Target, an ABM domain-containing protein: MFLTTLHGHVSKENRRTLEESFAKKSKHPPEGLLQSFLIHDKQDKSDWQVISVWRSEEAYNEAKSSGLADTYEALFLEAGSQPERRHYDVQERFMRI

Starting nanobody, numbered sequentially along the chain: QVKLEESGGGSVQTGGSLRLTCAASGRTSSIFYMGWFRQAPGKEREFVSGILWKIGYTGYADSVKGRFTISRDNAKNTVDLQMNSLKPEDTAIYYCAALAYDPSSPYGNSKAYWGQGTQVTVSS

Computed backbone of the complex, before any changes:
Amino acid sequence: MFLTTLHGHVSKENRRTLEESFAKKSKHPPEGLLQSFLIHDKQDKSDWQVISVWRSEEAYNEAKSSGLADTYEALFLEAGSQPERRHYDVQERFMRI
Amino acid sequence: QVKLEESGGGSVQTGGSLRLTCAASGRTSSIFYMGWFRQAPGKEREFVSGILWKIGYTGYADSVKGRFTISRDNAKNTVDLQMNSLKPEDTAIYYCAALAYDPSSPYGNSKAYWGQGTQVTVSS
């Protein structure tokens, strides 16, 4: 399991664009993308992230090479932001049955 | 490493049409997104239309849906914006932008490239 994040600041007038772009791009998810979350900080509504959960790093790399993994980065550009990407190996996880 | 050049701007009356072209040169093989943005006097730059390069998915701002069409030419590394039914509110400097993979980034972050802009003026 492999986790990626995109983090950026989005102005009030561009937030609707970000949300609409996420919904549109999520209609055709790449293979191996298990889940994505579009979130913002509850106290700083300009602070936005996309958190994506991938089956594996290999699945993410395949989606990136096909140009599908980078679609969420375009999301932030369309909303007037240049996001910072981070990658995380999942060391431990709990799931409620 | 990516250079963008816009063309096709100019003046037109309300209801007219213009076609903008953005030509990419340099390391264009790493481009995965191209788009058009505009900035009117006293306003922030805003999204107009974009295209995901490899799969051809397009997006439009609500204010231009049904009037503007984005298209690409992979052989020429160009993106066109066909602007129909132009209104005075469309008057702005139009900028081309591209996102390209940056292999020097430790997380593979993209790099944004911008053209110099082309003026579109729509008179009443």

All structures and binding outcomes here are computed predictions, not measurements.

## Candidate 1

The nanobody takes two swaps, T58K in CDR2 and Y101F in CDR3. The T58 backbone hydrogen-bonds to target K24, and Y101 rests against target K64. Predicted affinity is about the same, so the starting design remains the parent. K58 finds no lasting contact, while F101 still meets K64, suggesting that this contact does not need the hydroxyl.

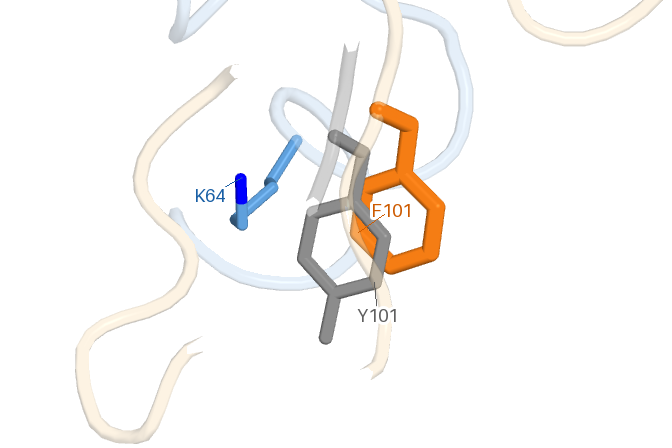
Y101F beside target K64, with the old side chain gray, the new one orange and the target blue. The close-ups each come from a single predicted structure, whose polar contacts are dashed; the text goes by what most predictions agree on, which may be fewer bonds.

## Candidate 2

A97F and N109Q enlarge two CDR3 residues. A97 grazes target L77, while N109 lies against target R85 and hydrogen-bonds to its backbone. Predicted affinity falls sharply. The nanobody can no longer be placed reliably, so crowding is only a guess and neither swap can be singled out.

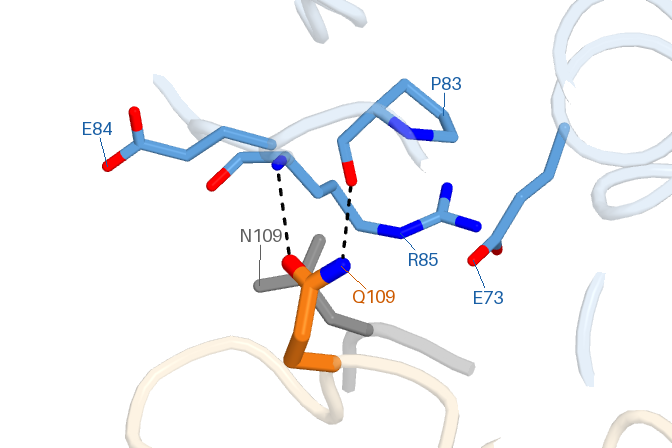
N109Q with target E73, P83, E84 and R85.

## Candidate 3

In CDR2, G50L adds a side chain where glycine skims target E78, and L52E replaces a leucine touching target T71. This candidate is predicted to bind much more weakly. No dependable binding arrangement emerges. Bulk or negative charge near the acidic E78 may be responsible.

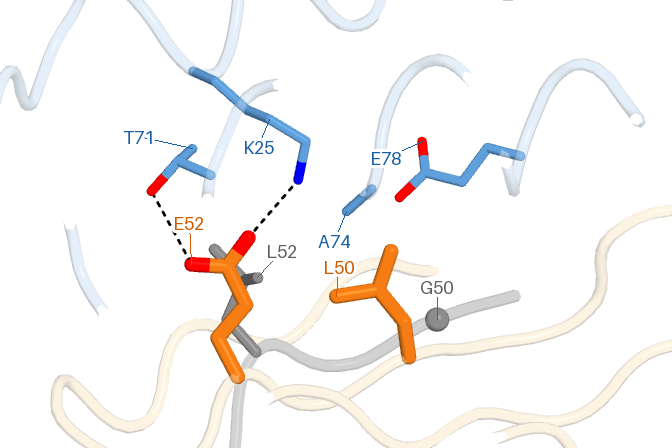
G50L and L52E with target K25, T71, A74 and E78.

## Candidate 4

L52D, T58K and D102N come together. L52 contacts target T71, the T58 backbone bonds to target K24, and D102 in CDR3 has no stable partner. Predicted affinity holds roughly level, and the parent stays. D52 forms a salt bridge with target K25 while position 58 loses its bond, so a gain and a loss may cancel.

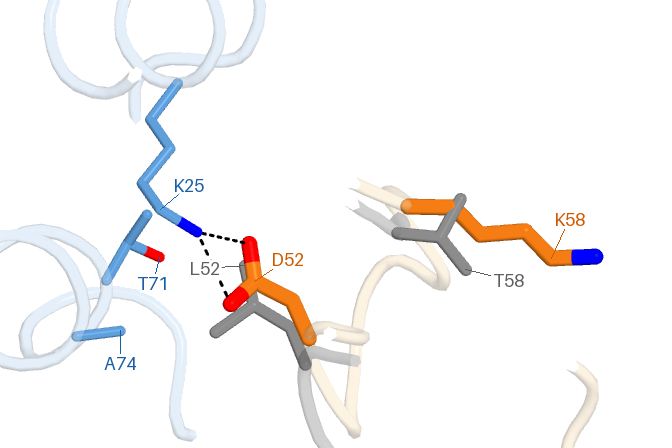
L52D and T58K with target K25, T71 and A74.

## Candidate 5

L52S and Y101F change the residues touching target T71 and K64, respectively. Predicted affinity is essentially unchanged, and neither swap is kept. F101 maintains the K64 contact and S52 makes no lasting one, which suggests that leucine is dispensable here.

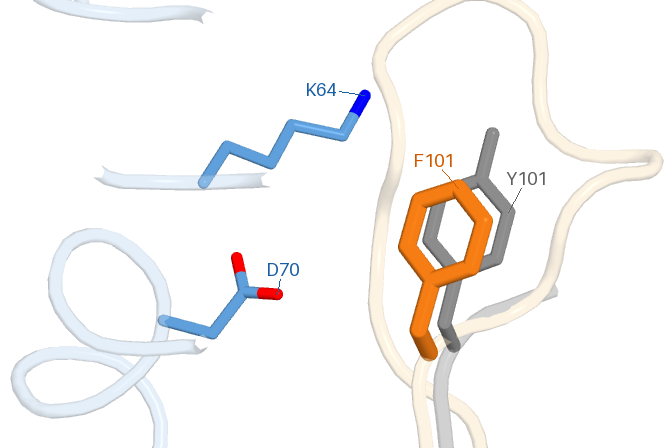
Y101F with target K64 and D70.

## Candidate 6

L52D, Y101F and D102N are combined. In the parent, L52 meets target T71, Y101 meets target K64, and D102 has no regular contact. Predicted affinity rises, making this the new parent.

F101 now lies along target S65, S66 and G67, where a helix gives way to a loop. D52 only brushes target K25 and T71, as N102 does K64. Nearby, binder I55 gains contacts with K25 and T71. All three swaps appear in earlier neutral candidates, so the benefit may depend on their combination, or on leaving out T58K and L52S.

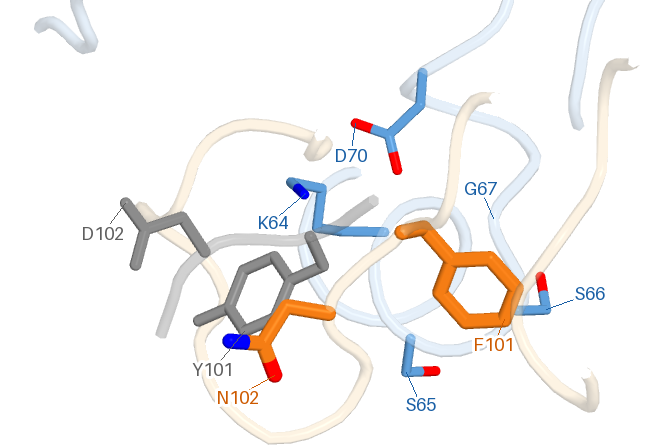
Y101F and D102N with target K64, S65, S66, G67 and D70.

## Candidate 7

K54R changes a CDR2 lysine that hydrogen-bonds to the backbone of target S66, and A112Y changes a CDR3 alanine with no lasting contact. The candidate is predicted to bind more tightly, and both swaps carry forward.

R54 bonds to the backbones of target S66 and G67 and leans on L68, plausibly because arginine offers several donors across a broad, flat group. Y112 reaches target L77 and Q82, covering surface that alanine does not. Either swap could account for the gain.

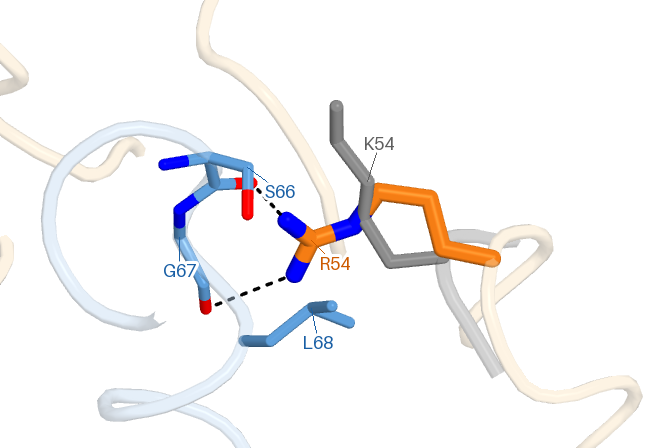
K54R with target S66, G67 and L68.

## Candidate 8

D52F replaces an aspartate in light contact with target T71. R54K returns to lysine at the position engaging target S66, G67 and L68. Predicted affinity is lower than the parent's. F52 nestles among target K25, T71, A74 and L75, but K54 only grazes S66, and binder Y57 loses its hold on target E78. The added packing apparently fails to repay the lost hydrogen bonds.

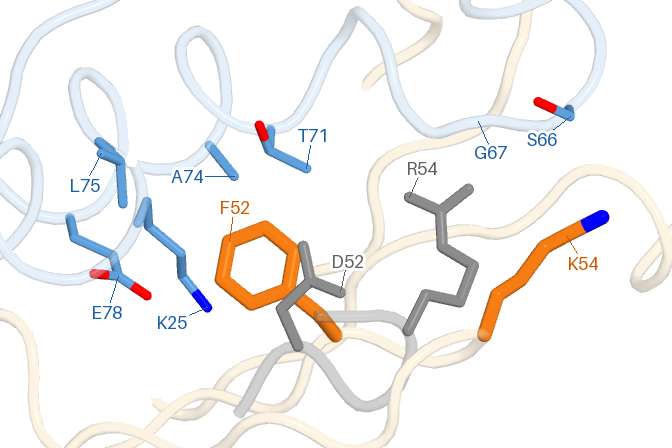
D52F and R54K with target K25, S66, G67, T71, A74 and L75.

## Candidate 9

The swaps are F32I in CDR1 and D52N and G59E in CDR2. F32 rests on target D70, while D52 and G59 lightly touch target T71 and K24, respectively. Predicted affinity falls steeply.

I32 retains the D70 contact and N52 remains peripheral. E59 makes a salt bridge with target K25 but also sits close to target E78. The nanobody shifts, and its R54 loses the bond to target G67. Repulsion between the glutamates, or added bulk at position 59, may drive that movement.

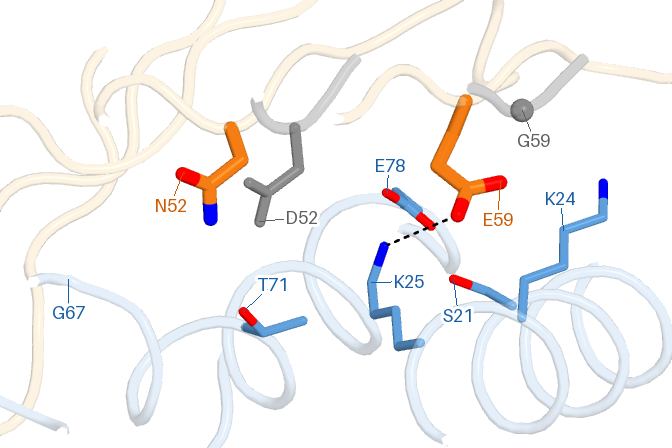
G59E and D52N with target K24, K25, G67, T71 and E78.

## Candidate 10

N102S and S110K both alter CDR3. N102 skims target K64 and D70, while S110 hydrogen-bonds to target E73 through both backbone and side chain. Predicted affinity is far lower. S102 has no stable contact, and K110 gains a salt bridge with D70 but gives up the E73 bonds. A small, well-placed hydroxyl seems to suit this acidic patch better than a long, positive side chain.

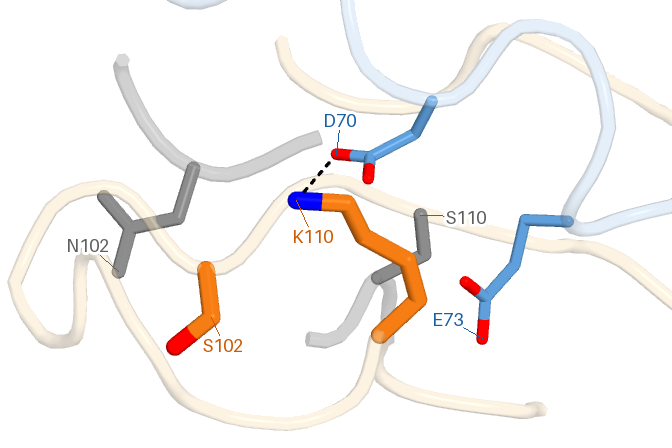
S110K and N102S with target D70 and E73.

## Candidate 11

In CDR3, P103V replaces a proline lying against target S65, and Y107H replaces a tyrosine that bonds to target E57 and contacts target H87. Predicted affinity falls. V103 loses touch, H107 only brushes target R85 and H87, and binder P106 loses its backbone bond to target Y60. The loop may need proline's rigidity, tyrosine's reach, or both.

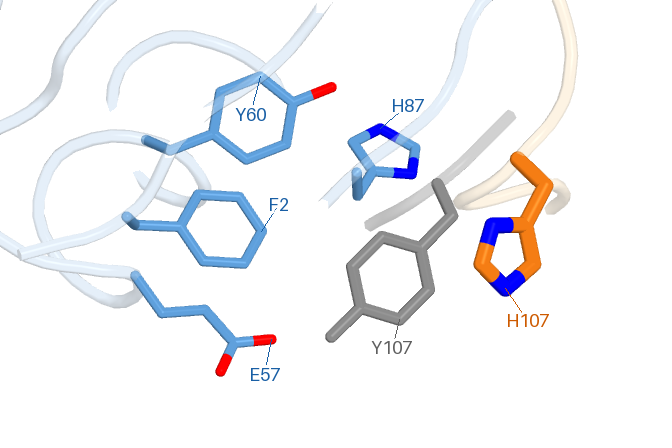
Y107H with target F2, E57, Y60 and H87.

## Candidate 12

This candidate carries F32L, F101N and N109S. F32 touches target D70, F101 covers target S65 to G67, and N109 grazes target E73 and R85. It is predicted to bind far more weakly.

L32 still meets D70 and S109 bonds to the R85 backbone, but N101 makes only glancing contact with target K64 and D70. Binder R54 also loses its bond to G67. Removing the ring at 101 is a likely cause, though that swap is not tested alone.

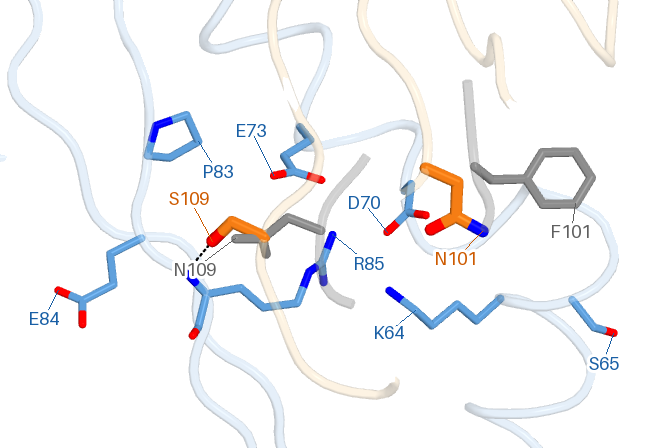
F101N and N109S with target K64, S65, D70, E73 and R85.

## Candidate 13

S105R and K111E redistribute charge in CDR3. S105 lightly touches target K64, and K111 has no consistent partner. Predicted affinity is higher, and this becomes the parent.

R105 still only grazes K64 and E111 has no steady contact, so their own contacts do not explain the result. Elsewhere, binder Y57 gains a hydrogen bond to target K25 and binder F101 reaches target D70, hinting at an indirect effect.

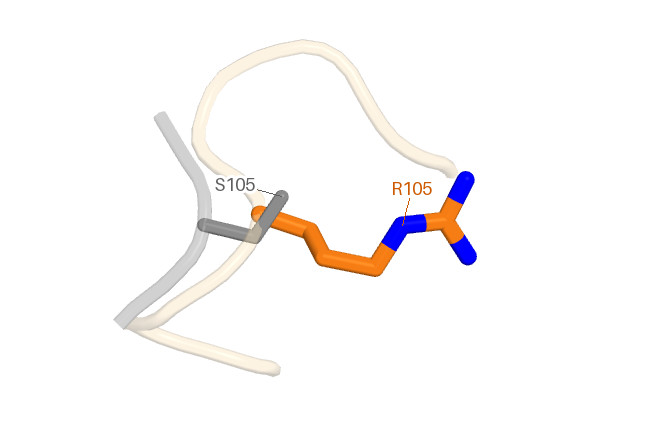
S105R, with no target residue near enough to draw.

## Candidate 14

F101E and Y112Q replace two aromatic residues. F101 spans target S65 to G67 and D70, while Y112 bonds to target E73 and lies against target L77 and Q82. A large fall in predicted affinity follows.

E101 bonds to the G67 backbone but brings its charge near D70. Q112 bonds to Q82 without contacting L77, and binder R54 loses its bonds to target G67 and T71. Lost packing and charge repulsion probably outweigh the new hydrogen bonds.

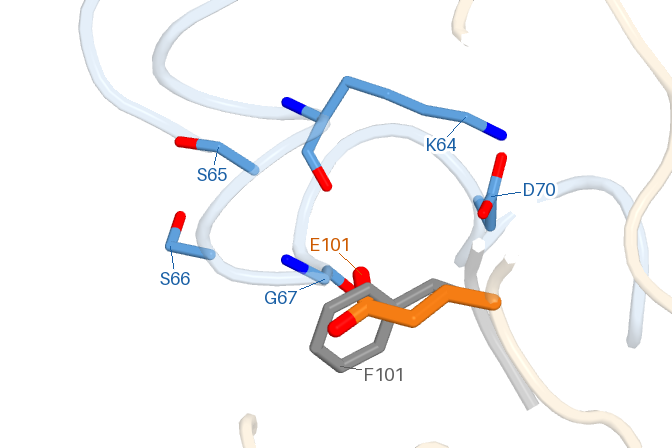
F101E with target K64, S65, S66, G67 and D70.

## Candidate 15

G59A, L99T and Y107D span CDR2 and CDR3. G59 skims target K24, L99 sits against target E73, A74 and L77, and Y107 engages target E57, Y60 and H87. Predicted affinity is much lower. There is no trustworthy complex from which to read new contacts. Lost hydrophobic packing, an aspartate near E57 and crowding at position 59 are all possible causes.

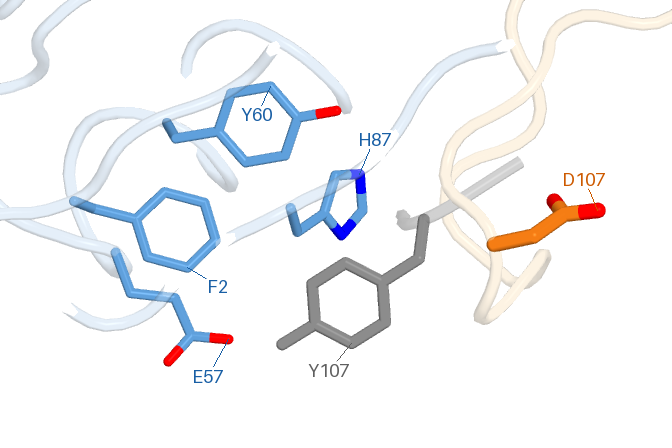
Y107D with target F2, E57, Y60 and H87.

## Candidate 16

F101R replaces the ring covering target S65 to G67 and D70. Y112F removes the hydroxyl from the tyrosine at target E73, L77 and Q82. Predicted affinity falls far below the parent's.

R101 retains only the G67 contact and forms no salt bridge with D70, while F112 retains only L77. Opposite charge seems a poor substitute for the ring at 101, although the lost E73 bond may matter too.

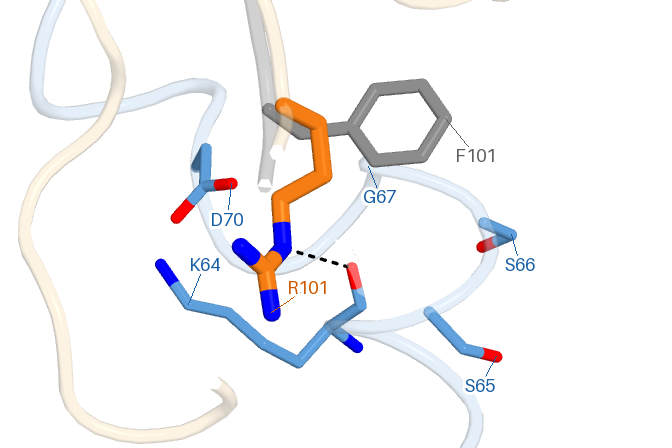
F101R with target K64, S65, S66, G67 and D70.

## The resulting design

Candidate 13 is the best overall, with much higher predicted affinity than the starting nanobody. It carries L52D, K54R, Y101F, D102N, S105R, K111E and A112Y, and its interface is modelled with confidence.

Its sequence: QVKLEESGGGSVQTGGSLRLTCAASGRTSSIFYMGWFRQAPGKEREFVSGIDWRIGYTGYADSVKGRFTISRDNAKNTVDLQMNSLKPEDTAIYYCAALAFNPSRPYGNSEYYWGQGTQVTVSS

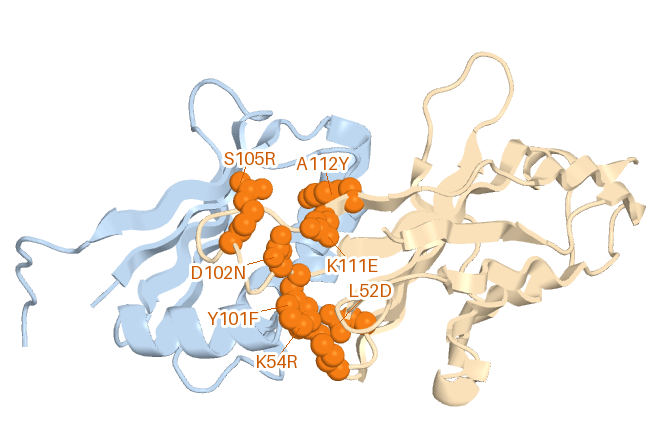
The final complex, with the target pale blue, the nanobody pale orange and the side chains that differ from the start as orange spheres.

## What the predictions favor

The predictions favor hydrophobic and aromatic cover over the target helix bearing A74, L77 and E78. Binder Y33, L99 and Y112 supply it, along with framework F37, F47 and W114. At target S65 to L68, they favor phenylalanine at binder position 101 for packing and arginine at 54 for backbone hydrogen bonding.

Several of the target's acids pair with neutral donors on the binder: E73 with N109, S110 and Y112, E57 with Y107, and E78 with Y33 and Y57. Binder position 52 is more permissive, accommodating leucine, serine or aspartate.

Because every candidate combines swaps, warnings about single binder positions are inferences. The predictions argue against replacing the rings of F101 or Y107 with polar or charged groups, enlarging G50, G59 or A97, and trading the hydrogen bonds of R54 or S110 for extra packing or a salt bridge.